# Reading an antibody interface on a YfiR family protein

The surface this antibody Fv covers is largely helical, with neighbouring strands and a bit of loop, and it mixes nonpolar side chains with charged ones. It belongs to a YfiR family protein from Xanthomonadaceae. Nothing here is measured: every structure and every outcome is computed.

Target sequence: MATPAWAQVEEAALKAAFVYNIVAFSNWNRGGSADTLVICANTRSSLDAALVDLGGRRIGQRRIAVRRNTGYAGCDVLVHAGDAKPKPADAATLIICDGCQLPDGVSAVALVREGNRIRFDVDTGSVAVAGISLSSQLLRLARQVL

Starting binder: VH: QVQLQESGPGLVKPSETLSLTCTVSGFGISFLFWHWVRQAPGKGLEWLGVILGDGLIKYNTPFTSRLTISVDTSKNQFSLKLSSVTAADTAVYYCAREVIGRFDHWGQGTLVTVSS VL: EIVLTQSPDFQSVTPKEKVTITCRASQSVDTRLHWYQQKPDQSPKLLIKHATTLESGIPSRFSGSGSGTDFTLTINSLEAEDAATYYCQQHNSYPLTFGQGTKLEIK

In silico complex, binder last:
């Protein structure tokens, strides 16, 4: 039967925390915005609302801004549900899917459920295409690195 | 069911090192922020510091020279060491889990008394 | 560092009354302010996150409002079990800081 509402809210909050930490361990090889890191939330689930809670938090000198129900332009990070076919307007977008199986030809990172834990997988080919580097510390925490 | 449990000596002599361990059950510690917070008797809450898995550490400014927070992922534990303690360090010590800026789970707390 | 000042420090209250607790930040924290309840001899419990959002499992008589520097926790119809100390906490910048606490007692 359907997952209880309280369990879905907790899971979404944990996934949003994973997104924050993945982004904190990421470097864009180009300069990017000096003031803002833009996360585009497009999962059409409770994860979108949980991602909004990241707004205003700092990563280094940049503040996180979260956009919902937008296109893919101007995103430093795009979080989608595995059904999106984003057309990158910027080459340097970190694409994270919620619940997809990598490789999917699109996403660099997949958030996955493993029993009662949240884990993540990384597709290094997709990371490299986006021109983003992930720290070795982050990669050691991944469930799978492709 | 996530649970956090502090452990360590309840009595520490002045000038010695206070050492506590937080054991986490029901959740792996590798990828969230884990905090120490203390509360002197009859006083408010004081944030001590944070650690992320095996990476990022931040300490409250007054404690930067005395405080060490560490993690042991194989034991699902993180620890606090506070050196050169005085009576002012007598407090209930809490470990806590952070999700997006707030503490959603706390240990039950352990009183540490600094006394001769 | 950001100083959080709560008001009042202490309040004696009667069941079913509306109770209002304020928290003022020394500089803007936007909505990155959270409220905790601590009953005697217990650890703190999260009530309200991000100034206004009720944590799962918290009774709807609790509500939060405000942004920037001025925040309010409201208990719309106090129950005897709400006797506790209440703290605000900011996560806008390190170090993380708490208000000094507001103790509510039942008359």
């Amino acid at each position: 039967m359907a997952t209880p509402a309280w369990a879905q809210v907790e899971e979404a909050a944990l996934k949003a925390a994973f997104v924050y930490n993945i982004v904190a361990f990421s470097n864009w090889n180009r300069g990017g915005s000096a003031d803002t890191l833009v996360i585009c939330a497009n999962t059409r689930s409770s994860l979108d609302a949980a991602l909004v809670d990241l707004g205003g938090r700092r990563i280094g000198q940049r503040r996180i801004a979260v956009r919902r129900n937008t296109g893919y332009a101007g995103c430093d990070v795009l979080v989608h549900a595995g059904d999106a076919k984003p057309k990158p307007a910027d080459a340097a977008t970190l694409i994270i899917c919620d619940g997809c199986q990598l490789p999917d030809g699109v996403s660099a990172v997949a958030l996955v459920r493993e029993g009662n834990r949240i884990r993540f997988d990384v597709d290094t080919g997709s990371v490299a295409v986006a021109g983003i580097s992930l720290s070795s510390q982050l990669l050691r925490l991944a469930r799978q690195v492709l | 069911q996530v649970q956090l449990q502090e452990s360590g000596p309840g009595l520490v002599k002045p000038s010695e090192t206070l050492s506590l361990t937080c054991t986490v059950s029901g959740f792996g510690i590798s990828f969230l922020f884990w905090h120490w917070v203390r509360q002197a008797p009859g006083k408010g809450l004081e944030w001590l510091g944070v650690i992320l898995g095996d990476g990022l550490i931040k300490y409250n400014t007054p404690f930067t020279s005395r405080l060490t927070i560490s993690v042991d992922t194989s034991k699902n534990q993180f620890s606090l060491k506070l050196s050169s303690v005085t009576a002012a360090d007598t407090a209930v010590y809490y470990c806590a889990r952070e999700v997006i800026g707030r503490f959603d789970h706390w240990g039950q707390g352990t009183l540490v008394t600094v006394s001769s | 560092e950001i100083v959080l000042t709560q008001s009042p420090d202490f309040q004696s209250v009667t069941p079913k009354e509306k109770v209002t607790i304020t928290c003022r930040a020394s500089q803007s924290v936007d909505t990155r302010l959270h409220w905790y309840q601590q009953k005697p001899d217990q650890s703190p419990k999260l009530l309200i996150k991000h100034a206004t959002t009720l944590e799962s499992g918290i009774p709807s008589r609790f509500s939060g409002s405000g942004s920037g520097t001025d925040f309010t926790l409201t208990i719309n119809s106090l129950e005897a079990e709400d006797a506790a100390t209440y703290y605000c906490q900011q996560h806008n910048s390190y170090p993380l800081t708490f208000g000094q606490g507001t103790k509510l007692e039942i008359k």

Binder residues carry H: for the heavy chain or L: for the light chain, and target residues have no prefix. Numbering is sequential along each chain, not by an antibody scheme. Each design is built on the running best and compared with it.

## The helical face and its surroundings

The first design combines H:F31Y and H:V99I. H:F31, in CDR-H1, nestles among F18, N21, I22, F120, L138 and L141, with a backbone hydrogen bond to N21, while H:V99, in CDR-H3, rests on A13. If the starting binder acquires both mutations, which way does binding move?

Result: Downward, most likely. The model gives no reliable pose. A hydroxyl may be unwelcome in that mostly nonpolar pocket, but either mutation could be responsible.

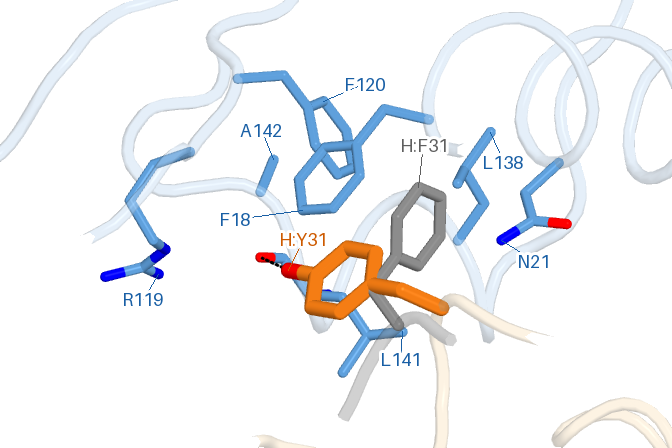
H:F31Y near F18, N21, F120 and L141, with the old side chain gray, the new one orange and target residues blue. Dashes in these pictures mark polar contacts in a single prediction; the description keeps to bonds found in a majority of the models.

H:G55A adds a methyl group in CDR-H2, where the glycine only grazes Q137. Should this design bind worse than the running best?

Result: No, it is predicted to bind better, and it becomes the running best. The alanine sits against Q137, so it probably fills a small gap.

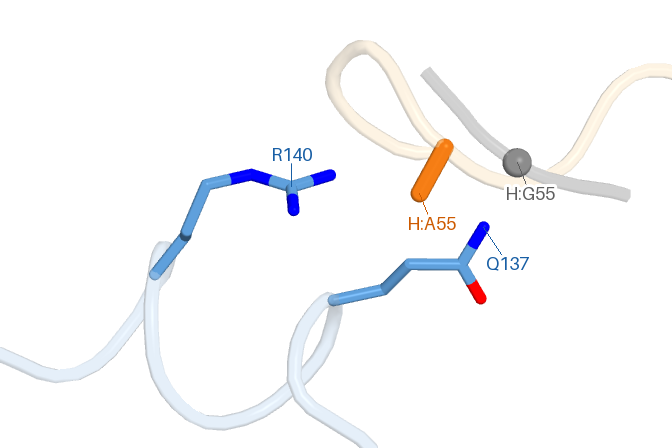
H:G55A beside Q137 and R140.

L:H91R replaces a CDR-L3 histidine that hydrogen-bonds to R57. Is it likely to harm binding?

Result: Yes, harm is predicted, and no dependable pose emerges. Placing a long, positive side chain beside the target's arginine plausibly trades a hydrogen bond for repulsion.

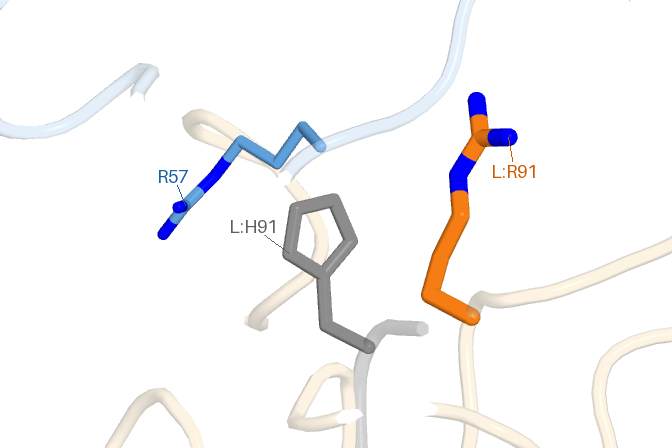
L:H91R beside R57.

H:F31V puts a small, branched side chain where the ring meets F18, I22, F120 and their neighbours. Is that an upgrade or a downgrade?

Result: A large predicted downgrade, with the binder's placement uncertain. Valine is nonpolar too, so the pocket seems to need the ring's size and shape as well.

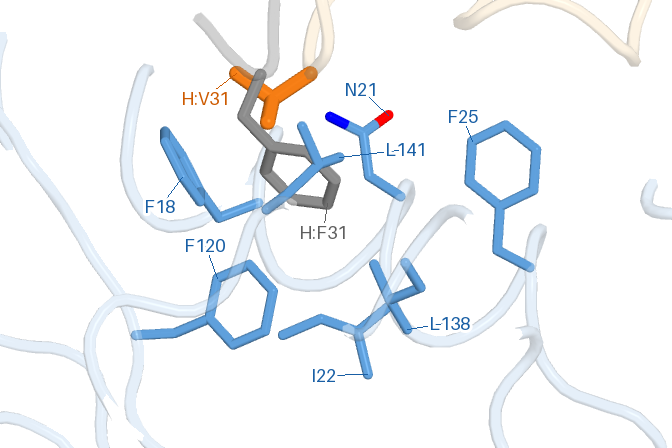
H:F31V among F18, I22, F120, L138 and L141.

Now take H:L52F with H:I100N. H:L52, in CDR-H2, lies against N21 and F25, and H:I100, in CDR-H3, against A16, A17, D53 and L54. Should we expect binding to stay intact or to change?

Result: To change for the worse, by prediction. No trustworthy pose shows why. Phenylalanine may crowd its site, or polar asparagine may suit the alanines and leucine poorly.

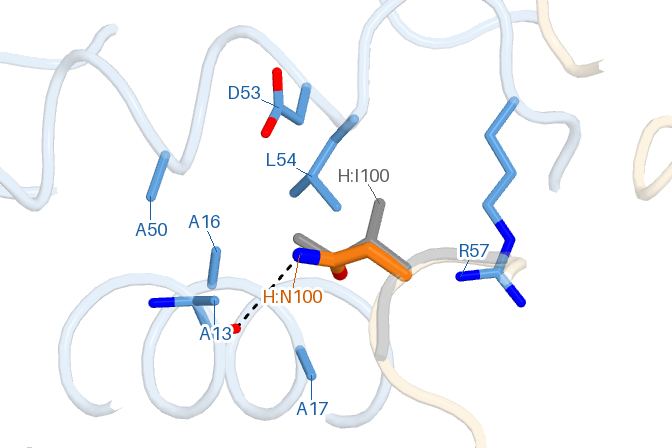
H:I100N near A16, A17, D53 and L54.

## Around L14, A17 and F18

H:F31S removes the ring from its pocket, while H:L32W enlarges the adjacent leucine, which touches L14 and F18. With both in the running best, where would binding go?

Result: Steeply downward, the prediction says, and the pose is unresolved. Losing the ring could suffice, as the valine design suggests, so we cannot judge the tryptophan separately.

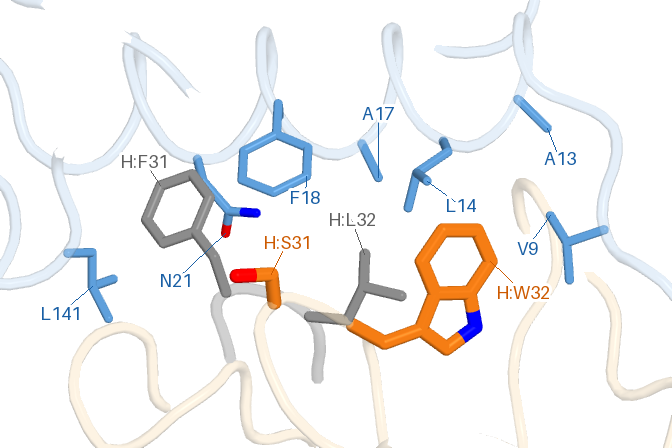
H:F31S and H:L32W near L14, A17, F18 and N21.

H:L32I changes only the branching of that leucine against L14 and F18. Should this design bind worse than the running best?

Result: No, it is expected to bind about the same, and it is not carried forward. Isoleucine keeps those contacts, although the backbone hydrogen bond from H:F31 to N21 disappears. Similar nonpolar bulk appears to be enough.

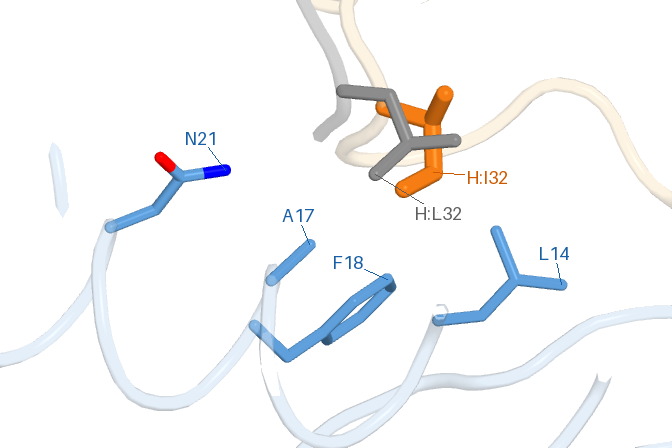
H:L32I beside L14 and F18.

H:G26N alters a CDR-H1 glycine that brushes N116, and H:I100Y brings a ring to where isoleucine meets A16, A17, D53 and L54. Is the pair likely to be harmful?

Result: Yes, severely so in the prediction, which settles on no clear pose. Tyrosine may be too large, or the loop may need glycine's flexibility. The running best still carries only H:G55A.

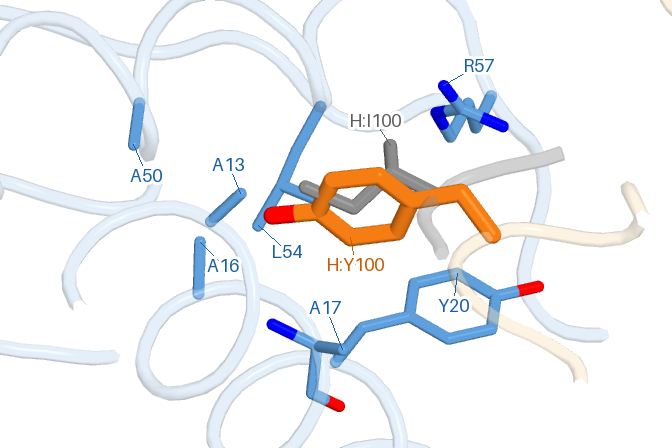
H:I100Y near A16, A17, Y20 and L54.

## The arginines on the strands

Consider H:S30D with L:R32E. H:S30, in CDR-H1, scarcely reaches F18, while L:R32, in CDR-L1, leans on G56 and hydrogen-bonds to its backbone. Is this design an upgrade or a downgrade?

Result: A predicted upgrade, and both mutations join the running best. H:D30 forms salt bridges with R117 and R119, and L:E32 with R57. Elsewhere, H:G28 gains a backbone hydrogen bond with N116, H:I100 reaches R57, and L:D30 pairs with R58. In exchange, H:E98 loses its salt bridge to R57, H:F33 leaves Y20, and H:L52 leaves N21. Matching acids to arginines probably explains the gain, though neither mutation can take sole credit.

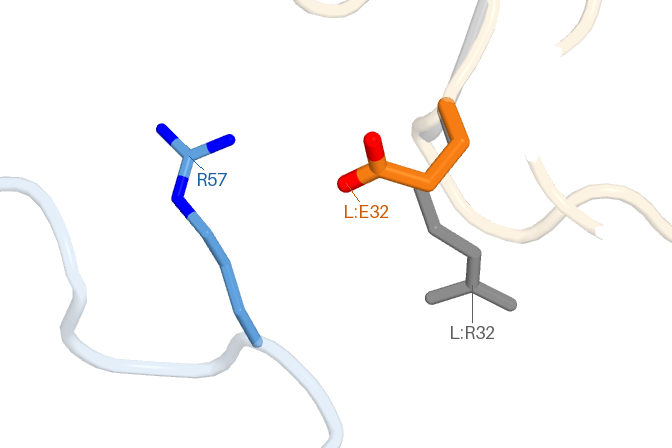
L:R32E beside R57.

L:E32D shortens the acid that now pairs with R57. Does that leave binding intact, or change it?

Result: Predicted binding stays intact, and the running best keeps glutamate. Aspartate makes the same salt bridge, suggesting that the acid's length matters little.

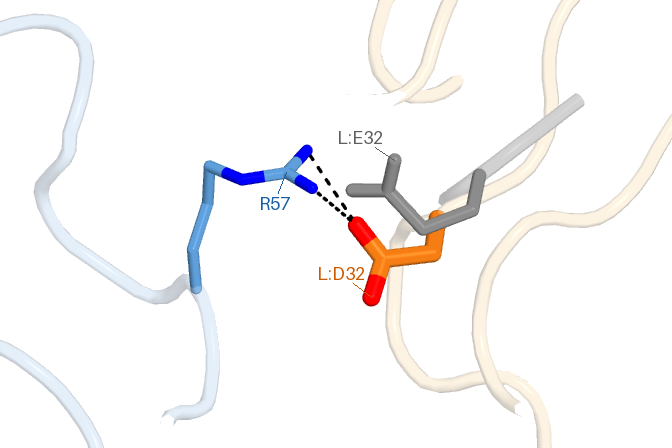
L:E32D beside R57.

## The helix from L14 to F25

H:L32E puts an acid in place of the heavy-chain leucine, which now rests on F18. Which direction would binding take?

Result: Far downward, most likely. Glutamate touches L14 instead of F18, while H:F27 gains contact with E10 and N116, and H:L52 with L141. Those additions do not explain the drop. Burying a charge where leucine and isoleucine both fit is the likelier cause.

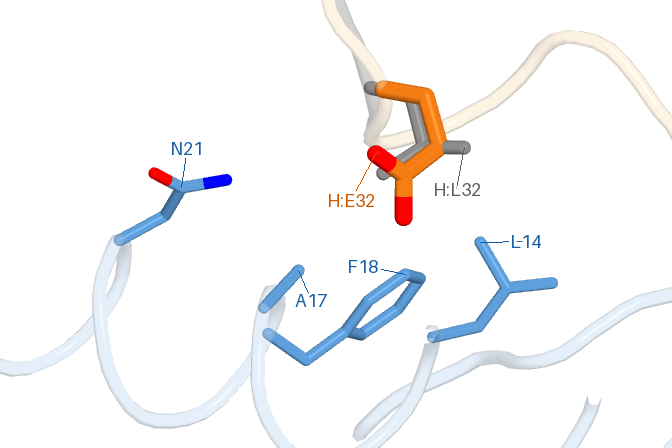
H:L32E near L14, A17 and F18.

H:F31E places an acid next door, where the ring contacts F18, N21, I22, F25, F120, L138 and L141. Should it bind worse than the running best?

Result: Yes, far worse by prediction, with no convincing pose. It presumably gives up the ring's close fit and also pays to strip water from a charge.

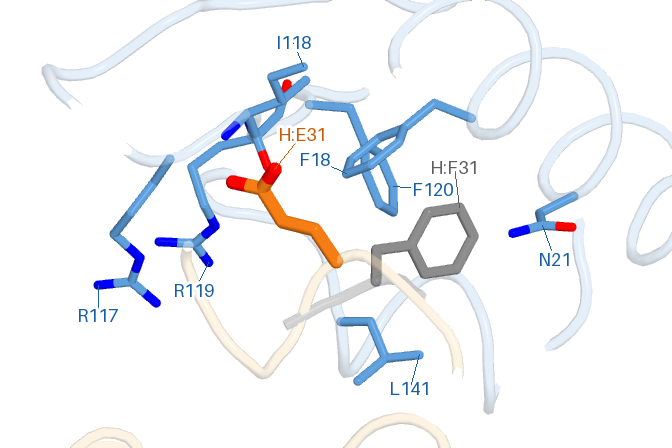
H:F31E near F18, N21, F120 and L141.

H:G101L gives a side chain to a CDR-H3 glycine that has no lasting contact with the target. Is this likely to hurt?

Result: No, a large benefit is predicted, and the design becomes the running best. Leucine lies against Y20, and H:F27 gains contact with E10, E11 and R113. Covering the tyrosine ring with a nonpolar group probably helps, and may also seat the binder more snugly.

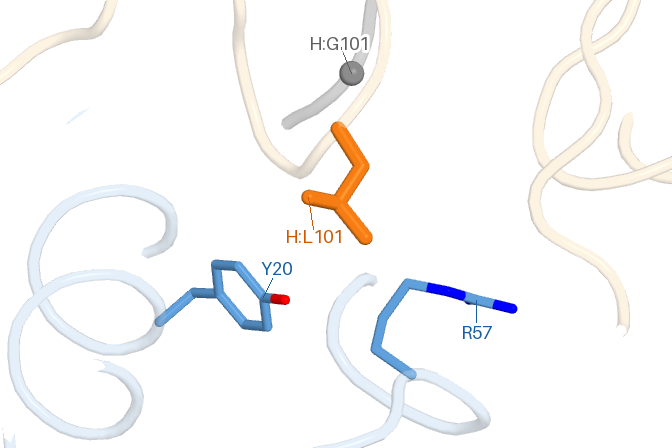
H:G101L beside Y20 and R57.

H:I100V and L:T31S each trim away a carbon. H:I100 now touches A17, Y20, D53 and R57, and L:T31, in CDR-L1, hydrogen-bonds to R57. Upgrade or downgrade?

Result: Neither; it is a sideways move in predicted binding and is not kept. Valine touches A17, Y20, L54 and R57, serine retains the hydrogen bond, and L:K49 gains a salt bridge with D53. Both mutations preserve their side chain's character, which may be why the pair is tolerated.

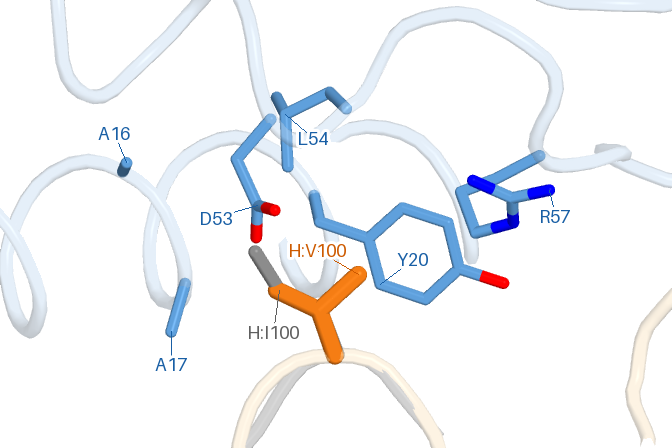
H:I100V among A17, Y20, D53, L54 and R57.

H:F33L replaces a CDR-H1 ring that rests against N21. Should we expect binding to hold or to change?

Result: It is predicted to hold, and the running best stays as it is. Leucine only skims N21 and H:A55 loses contact with L141, but H:L32 picks up L14 and H:I100 picks up L54. This ring seems much less important than that of H:F31.

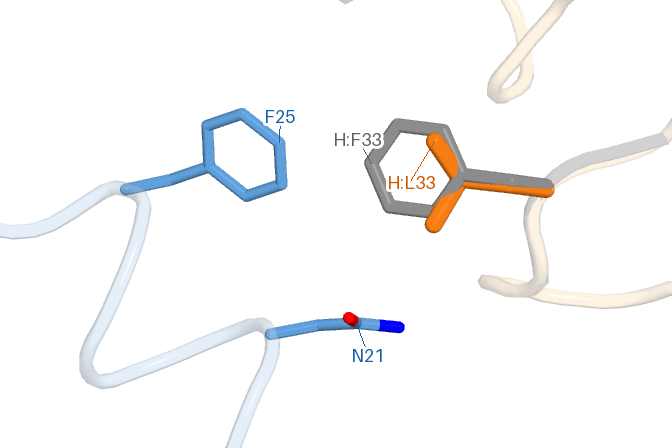
H:F33L beside N21 and F25.

## The whole interface

The best design overall carries H:S30D, H:G55A, H:G101L and L:R32E. It is predicted to bind far better than the start, and its interface is modelled with confidence.

Final binder: VH: QVQLQESGPGLVKPSETLSLTCTVSGFGIDFLFWHWVRQAPGKGLEWLGVILGDALIKYNTPFTSRLTISVDTSKNQFSLKLSSVTAADTAVYYCAREVILRFDHWGQGTLVTVSS VL: EIVLTQSPDFQSVTPKEKVTITCRASQSVDTELHWYQQKPDQSPKLLIKHATTLESGIPSRFSGSGSGTDFTLTINSLEAEDAATYYCQQHNSYPLTFGQGTKLEIK

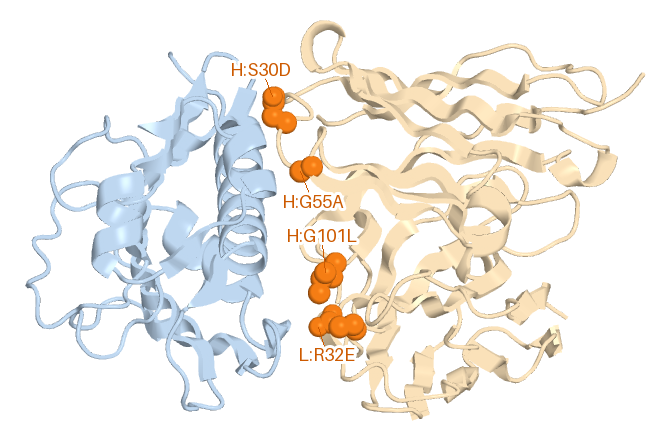
The final complex, with the target pale blue, the binder pale orange and the side chains that differ from the start as orange spheres.

So what does this target want? On the helical face, the predictions favor well-fitted nonpolar side chains: phenylalanine at H:31 in the pocket around F18, leucine or isoleucine at H:32, leucine at H:101 against Y20, and alanine at H:55 beside Q137. Leucine is tolerated at H:33, as is valine at H:100, at least alongside serine at L:31.

Toward the strands, they favor acids facing arginines: aspartate at H:30 for R117 and R119, together with either acid at L:32 for R57.

They disfavor shrinking H:F31, putting an acid at H:31 or H:32, and setting an arginine at L:91 against R57. Tyrosine at H:31 and asparagine or tyrosine at H:100 also look risky, though each appears only alongside another mutation.